Engineer: The target is an N-acetyltransferase from Paenibacillus.

Its sequence: MELHTADYRCAEVVARFFAKHIQASHDGISNLEFLCPDGAKAACRRQQVIIAAEEHKLVGALRFYRRKTSNSASLYQFALNERFRGNGVIVQMLRKIDVEYIEANCSTMSTFNAYYEKTGWQCVQESRGMYIWQYRIG

The starting nanobody: EVQLQASGGGLVQPGGSLRLSCAASGITFNIIARSWYRQAPGKQREVVATISDSGRTNYQDSVEGRFTISRDMAKNTVYLQMNSLKPEDTAVYFCNALRFDEDPEEYWGQGTQVTVSS

Predicted starting complex, target first:
Amino acid sequence: MELHTADYRCAEVVARFFAKHIQASHDGISNLEFLCPDGAKAACRRQQVIIAAEEHKLVGALRFYRRKTSNSASLYQFALNERFRGNGVIVQMLRKIDVEYIEANCSTMSTFNAYYEKTGWQCVQESRGMYIWQYRIG
Amino acid sequence: EVQLQASGGGLVQPGGSLRLSCAASGITFNIIARSWYRQAPGKQREVVATISDSGRTNYQDSVEGRFTISRDMAKNTVYLQMNSLKPEDTAVYFCNALRFDEDPEEYWGQGTQVTVSS
Repeated sequence: MELHTADYRCAEVVARFFAKHIQASHDGISNLEFLCPDGAKAACRRQQVIIAAEEHKLVGALRFYRRKTSNSASLYQFALNERFRGNGVIVQMLRKIDVEYIEANCSTMSTFNAYYEKTGWQCVQESRGMYIWQYRIG
Repeated sequence: EVQLQASGGGLVQPGGSLRLSCAASGITFNIIARSWYRQAPGKQREVVATISDSGRTNYQDSVEGRFTISRDMAKNTVYLQMNSLKPEDTAVYFCNALRFDEDPEEYWGQGTQVTVSS
């Protein structure tokens, strides 16, 4: 399995991968604008997507926004091929962003809060039905 | 894999009660959260209630005080007790489980219809 920062050449395949593999929503970090294929394509052109590939096939993708004023990023969306779940691929993609810490917004209602809690993310804020989880790389 | 079987839906009058069940089978260790979602015709699927493996519960504002999520660990089953039902609770209800083994993985049950009508 190989990890890369996606570029414009990956835009179409990344957009299809998100459309196919994102569940109806990851309630904590998905919203309607992240379901738009154009957003994912633009993220590829701006080097804001990490991809995981196996035998020249896309098996994971993670979309982020690198912040301008700190050594950090916002996590916007991710997806994995079902066969590659349980191999630590999400953490590997997060480390590839090469920032000090990553933040994710998650609805307080989301099942994914249990994931953030179990995997060493720290809740740094709760406001208006949202948690902000922080993951320090290191 | 995890298989989820939801049941207990039906037709009920306003003010009535229903209890939904969702049994989990297959590889059920490391399930770290269970939840109920609902989807009304023409609307997006929305989360209704969640219970974590530590027992912490969360509810959507519109159902808090009326709905109760609970679990039976021995049966790998979660329940949604729905009291004081209103017409706006009419939806297909889905159960969900989040399993974690280095990466998270969601599993969905088949929907069960709840109809609240006079």

Analyst: All structures and binding effects here are computed predictions, not laboratory measurements.

Engineer: Numbering sequentially along each chain, the first step edits the binder with T50W in CDR2, plus F100E and D101R in CDR3. What happens?

Analyst: Predicted binding is stronger, and this becomes the working design. The starting nanobody has no reliable placement on the target. Now Trp50 lies against target Met109, Ser110, Thr111 and Asn113 and hydrogen-bonds to the backbone of Thr108 and Met109. Glu100 rests on target Tyr115 and Thr119, while Arg101 grazes target Gly86. The broad tryptophan ring plausibly provides an anchor, though the edits share the credit.

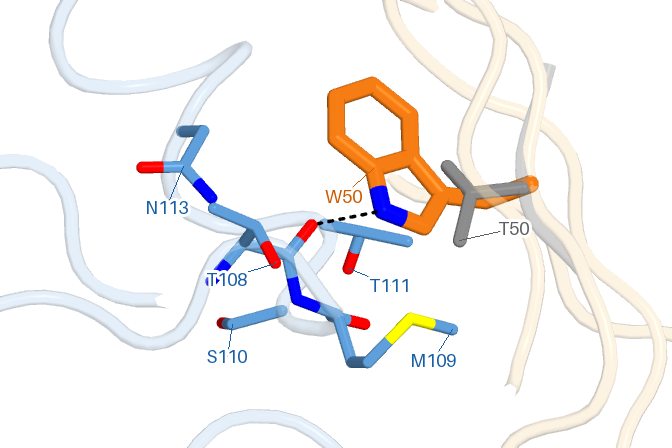
T50W is shown with the old side chain gray, the new one orange, and target Thr108 to Thr111 and Asn113 blue. These views use one predicted model apiece and draw its polar contacts as dashes; some don't hold up in repeat predictions, and the text doesn't count them.

Engineer: What about W50L, S54H and E106I?

Analyst: The variant is predicted to bind more weakly, so it is dropped. Leu50 reaches only target Met109, and its side chain cannot hydrogen-bond. Ile106 meets target Phe112, giving up glutamate's contact with target Gln23 and hydrogen bond to Ser25. These losses seem to outweigh gains such as a hydrogen bond from His54 to target Lys118.

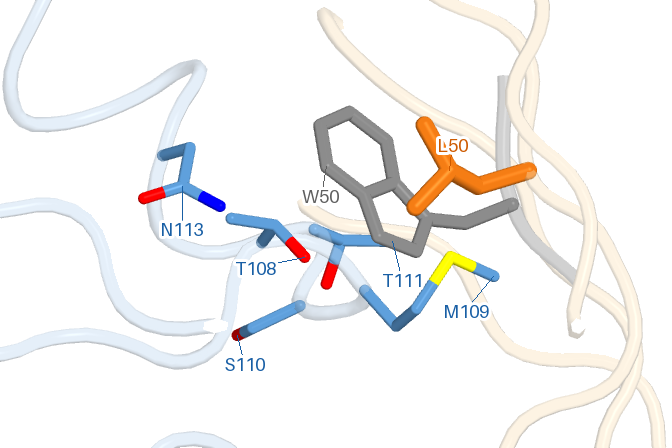
W50L appears beside target Thr108 to Thr111 and Asn113.

Engineer: And S35A in CDR1, with R101D?

Analyst: The modelled interface deteriorates sharply, and the working design stays. No dependable pose remains. Ser35 and Arg101 only brush target Thr111 and Gly86, respectively, so their contacts don't explain it.

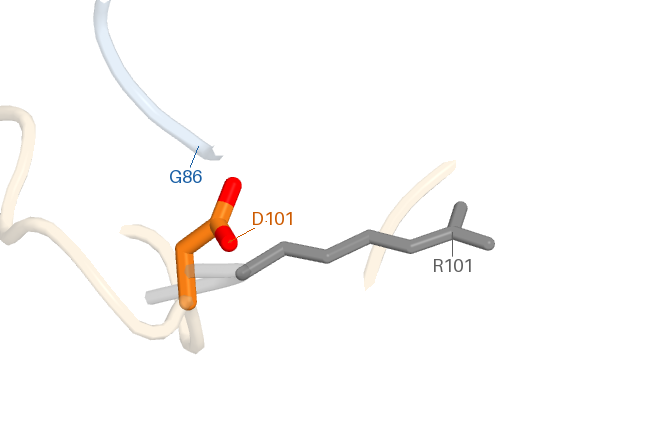
R101D is drawn with target Gly86.

Engineer: How do E100L and P104Y fare in CDR3?

Analyst: They are predicted to weaken binding and are discarded. Leu100 adds target Lys118 to its neighbours. Tyr104 keeps proline's contacts with target Ile90, Phe112 and Tyr115 and also reaches Phe78 and Arg85. However, hydrogen bonds from binder Trp50 and Asp103 to the backbone of target Thr108 and Ile90 disappear. The added bulk may nudge other residues out of place.

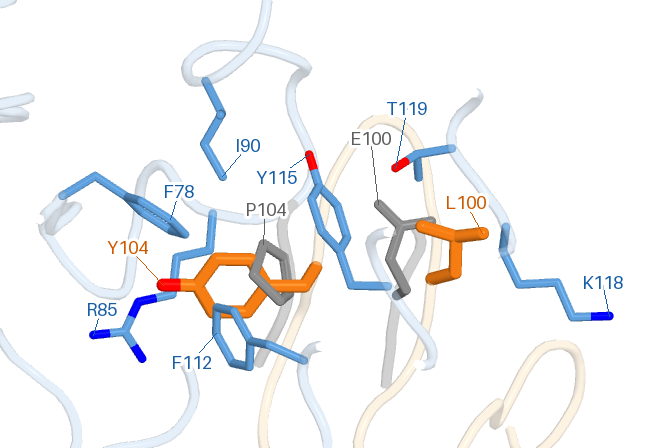
P104Y and E100L are shown with target residues including Phe78, Phe112, Tyr115 and Lys118.

Engineer: Suppose S35A and R101D come with S54F?

Analyst: Predicted binding is far weaker, and nothing is kept. The binder again has no credible placement. Ser54 has no lasting target contact in the working design, and phenylalanine there does not rescue the other edits.

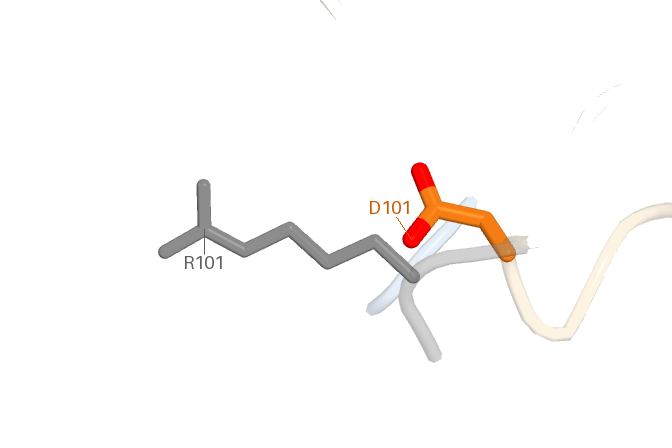
R101D is shown with no target residue near enough to draw.

Engineer: What do I32T and S54Q do?

Analyst: That variant is far inferior by the score and is set aside. Ile32, in CDR1, sits against target Ala114, Tyr115 and Lys118 on a helix; after the edits, the pose is uncertain. Smaller, polar threonine may cover that surface poorly, though Gln54 could contribute.

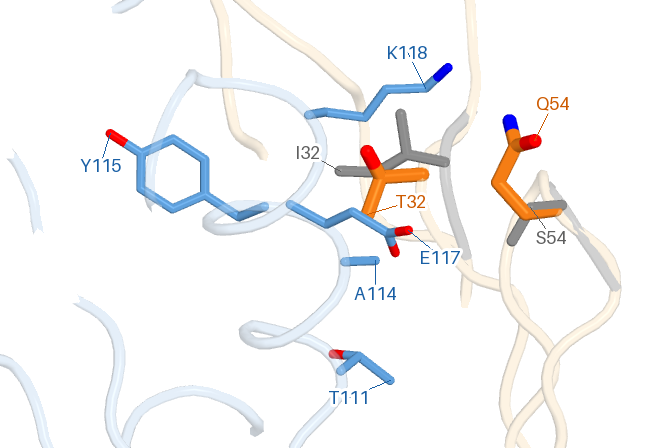
I32T and S54Q are overlaid on the earlier pose near target Ala114, Tyr115, Glu117 and Lys118.

Engineer: How about A33E, Y59V and R101T?

Analyst: They are predicted to weaken binding greatly, so the working design stands. No convincing pose emerges. Ala33 fits against target Thr111, where a longer, charged glutamate may lack room. Tyr59 and Arg101 only skim the target, but their edits cannot be ruled out.

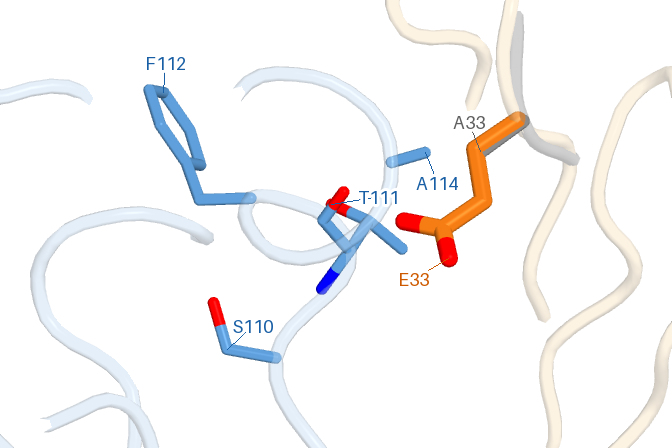
A33E is overlaid on the earlier pose beside target Ser110, Thr111, Phe112 and Ala114.

Engineer: What comes of R34M, S54F and D103Q?

Analyst: The modelled interface improves greatly, giving a new working design. Before the edits, Asp103 hydrogen-bonds to the target backbone from Gly86 to Ile90. Gln103 instead bonds to target Arg85 and the backbone of His21 and Leu80, while binder Glu102 picks up backbone bonds to target Gly86 and Asn87. An acid thus still serves that loop, perhaps freeing glutamine to extend the network. Phe54 lightly touches target Glu117 and Lys118, and Met34 has no persistent contact. No edit's share is isolated.

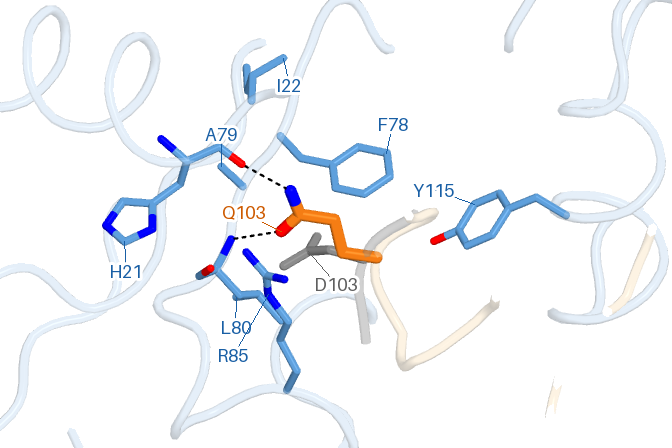
D103Q is shown with the earlier binder overlaid on the variant's pose, near target His21, Phe78, Ala79, Leu80 and Arg85.

Engineer: And W50Y, N58H and Y59M, all in CDR2?

Analyst: Predicted binding is about the same, so the edits are not adopted. Tyr50 still covers target Met109 to Thr111 but loses Asn113 and the backbone hydrogen bonds. His58 keeps asparagine's bond to the target Thr108 backbone and adds contact with Met109 and Tyr131, possibly compensating. Position 59 stays peripheral.

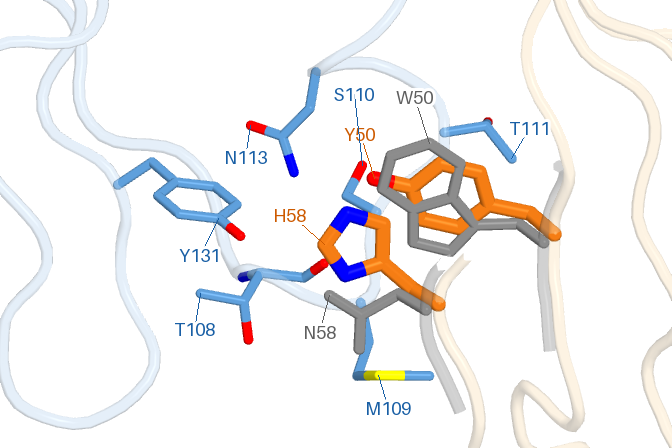
W50Y and N58H appear with target Thr108 to Thr111, Asn113 and Tyr131.

Engineer: What follows from R101I and P104R?

Analyst: This variant is predicted to bind much more weakly and is dropped. Pro104 nestles among target Phe78, Phe112 and Tyr115. Arg104 retains only Phe112 of these, while hydrogen-bonding to target Ser110 and Thr111. A long, charged side chain probably suits that aromatic patch poorly. Ile101 preserves contact with target Arg85.

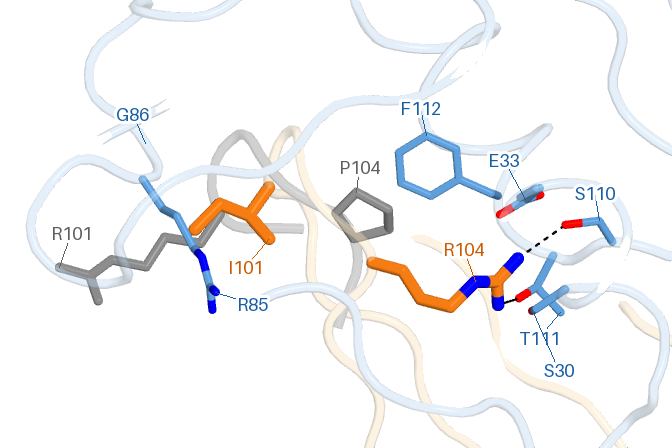
P104R and R101I are drawn with target residues including Arg85, Gly86 and Ser110 to Phe112.

Engineer: What if W50T, E100F and R101D undo the first step?

Analyst: Predicted binding is weaker, and the working design holds. Thr50 keeps a backbone bond to target Met109 but rests only on Thr111, and binder Asp53 loses its salt bridge to target Lys118. Phe100 and Asp101 keep their predecessors' neighbours. Reduced coverage at position 50 is a plausible contributor.

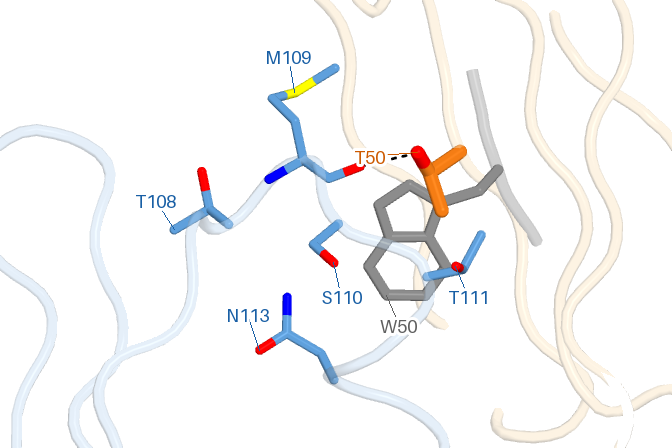
W50T is shown against target Thr108 to Thr111 and Asn113.

Engineer: How do S35A and R101D fare on the present working design?

Analyst: Here they are predicted to strengthen binding, and both are carried forward. Ala35 grazes target Thr111 as serine does, Asp101 retains contact with target Arg85, and binder Gln103 loses target Phe78, so the contacts explain little. Replacing a positive charge beside Arg85 may ease repulsion. The same pair fares very badly before R34M, S54F and D103Q are present, so its effect depends on the background.

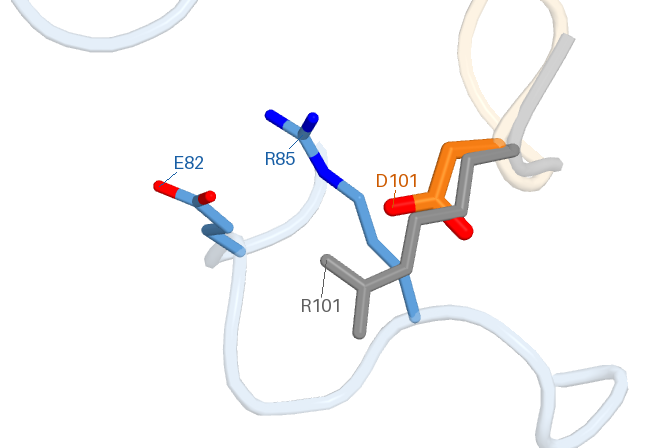
R101D appears with target Glu82 and Arg85.

Engineer: What about W50D, E102I and P104F?

Analyst: The modelled interface deteriorates severely, and the edits are rejected. The binder has no trustworthy placement. In the working design, Glu102 hydrogen-bonds along the target backbone from Gly86 to Ile90, which isoleucine's side chain cannot do. Asp50 lacks tryptophan's broad surface, and Phe104 may crowd the aromatic patch. Any of these could be responsible.

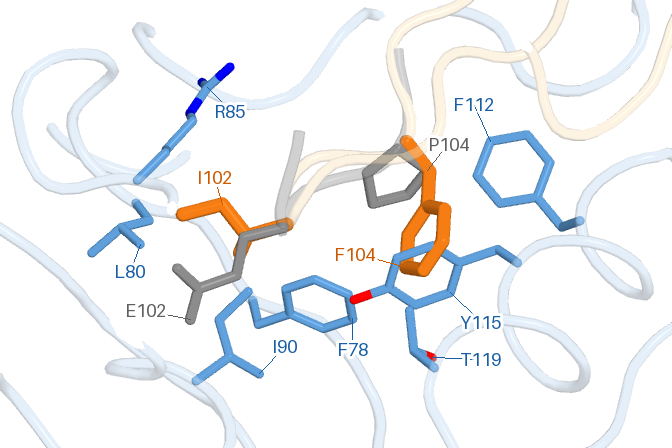
E102I and P104F are overlaid on the earlier pose among target Phe78, Leu80, Ile90, Phe112 and Tyr115.

Engineer: And A33G, S52D and Y59Q?

Analyst: The result is far inferior by the score, so none is retained. The binder shifts, and none of these positions keeps a steady hold on the target. Contacts from Trp50 to target Asn113 and from Asp101 to target Arg85 also vanish. Removing Ala33's methyl from target Thr111, or putting charge near target Ala114, may unsettle the fit.

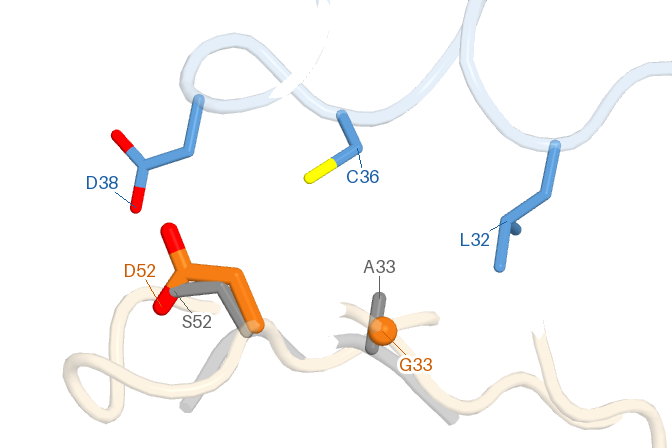
A33G and S52D are shown with the earlier binder overlaid on the variant's pose, near target Leu32, Cys36 and Asp38.

Engineer: What do A35V, E102R and Q103L give?

Analyst: Predicted binding is much weaker, leaving the working design unchanged. No reliable pose survives. Arg102 reverses the charge facing the target's Gly86 to Ile90 backbone, and Leu103 cannot make glutamine's side-chain hydrogen bonds. Both are plausible causes, though Val35 may matter too.

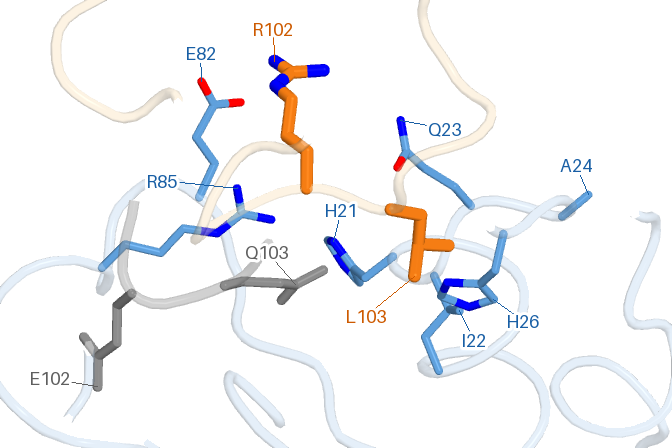
E102R and Q103L are overlaid on the earlier pose near target His21, Gln23, Glu82 and Arg85.

Engineer: Which design is best overall?

Analyst: The one carrying R34M, S35A, T50W, S54F, F100E and D103Q, with position 101 back at aspartate. It is predicted to bind far more tightly than the start, with a confidently modelled interface.

Its sequence: EVQLQASGGGLVQPGGSLRLSCAASGITFNIIAMAWYRQAPGKQREVVAWISDFGRTNYQDSVEGRFTISRDMAKNTVYLQMNSLKPEDTAVYFCNALREDEQPEEYWGQGTQVTVSS

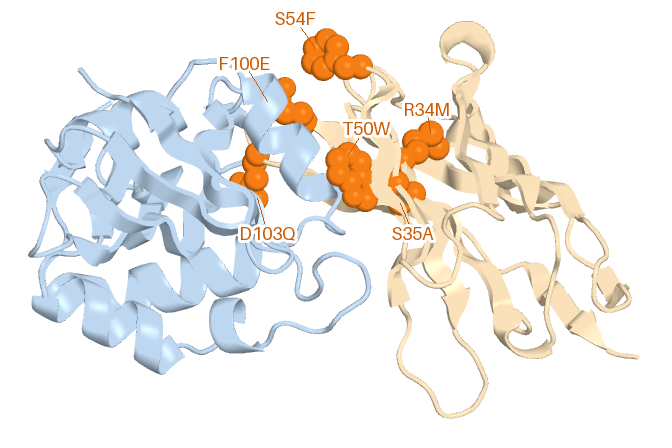
The whole final complex shows the target pale blue, the binder pale orange, and side chains differing from the start as orange spheres.

Engineer: What does this target want from a binder?

Analyst: In CDR3, the predictions favor an acid at 102 for the target's Gly86 to Ile90 backbone, glutamine at 103 for the backbone of target His21 and Leu80, and compact proline at 104 against target Phe78, Phe112 and Tyr115. In that setting, aspartate at 101 suits target Arg85.

Elsewhere, they favor a large aromatic at 50 over target Met109 to Thr111, with hydrophobic Ile32 and small Ala33 against the adjoining target helix. Binder Asp53 and Arg56 form salt bridges with target Lys118 and Glu117, and binder Phe54 leans on both partners.

They disfavor smaller, nonaromatic residues at 50, bulk at 104, hydrophobic or positive residues at 102, and added polarity at 32 or 33. Because the edits come in groups, these preferences remain inferences.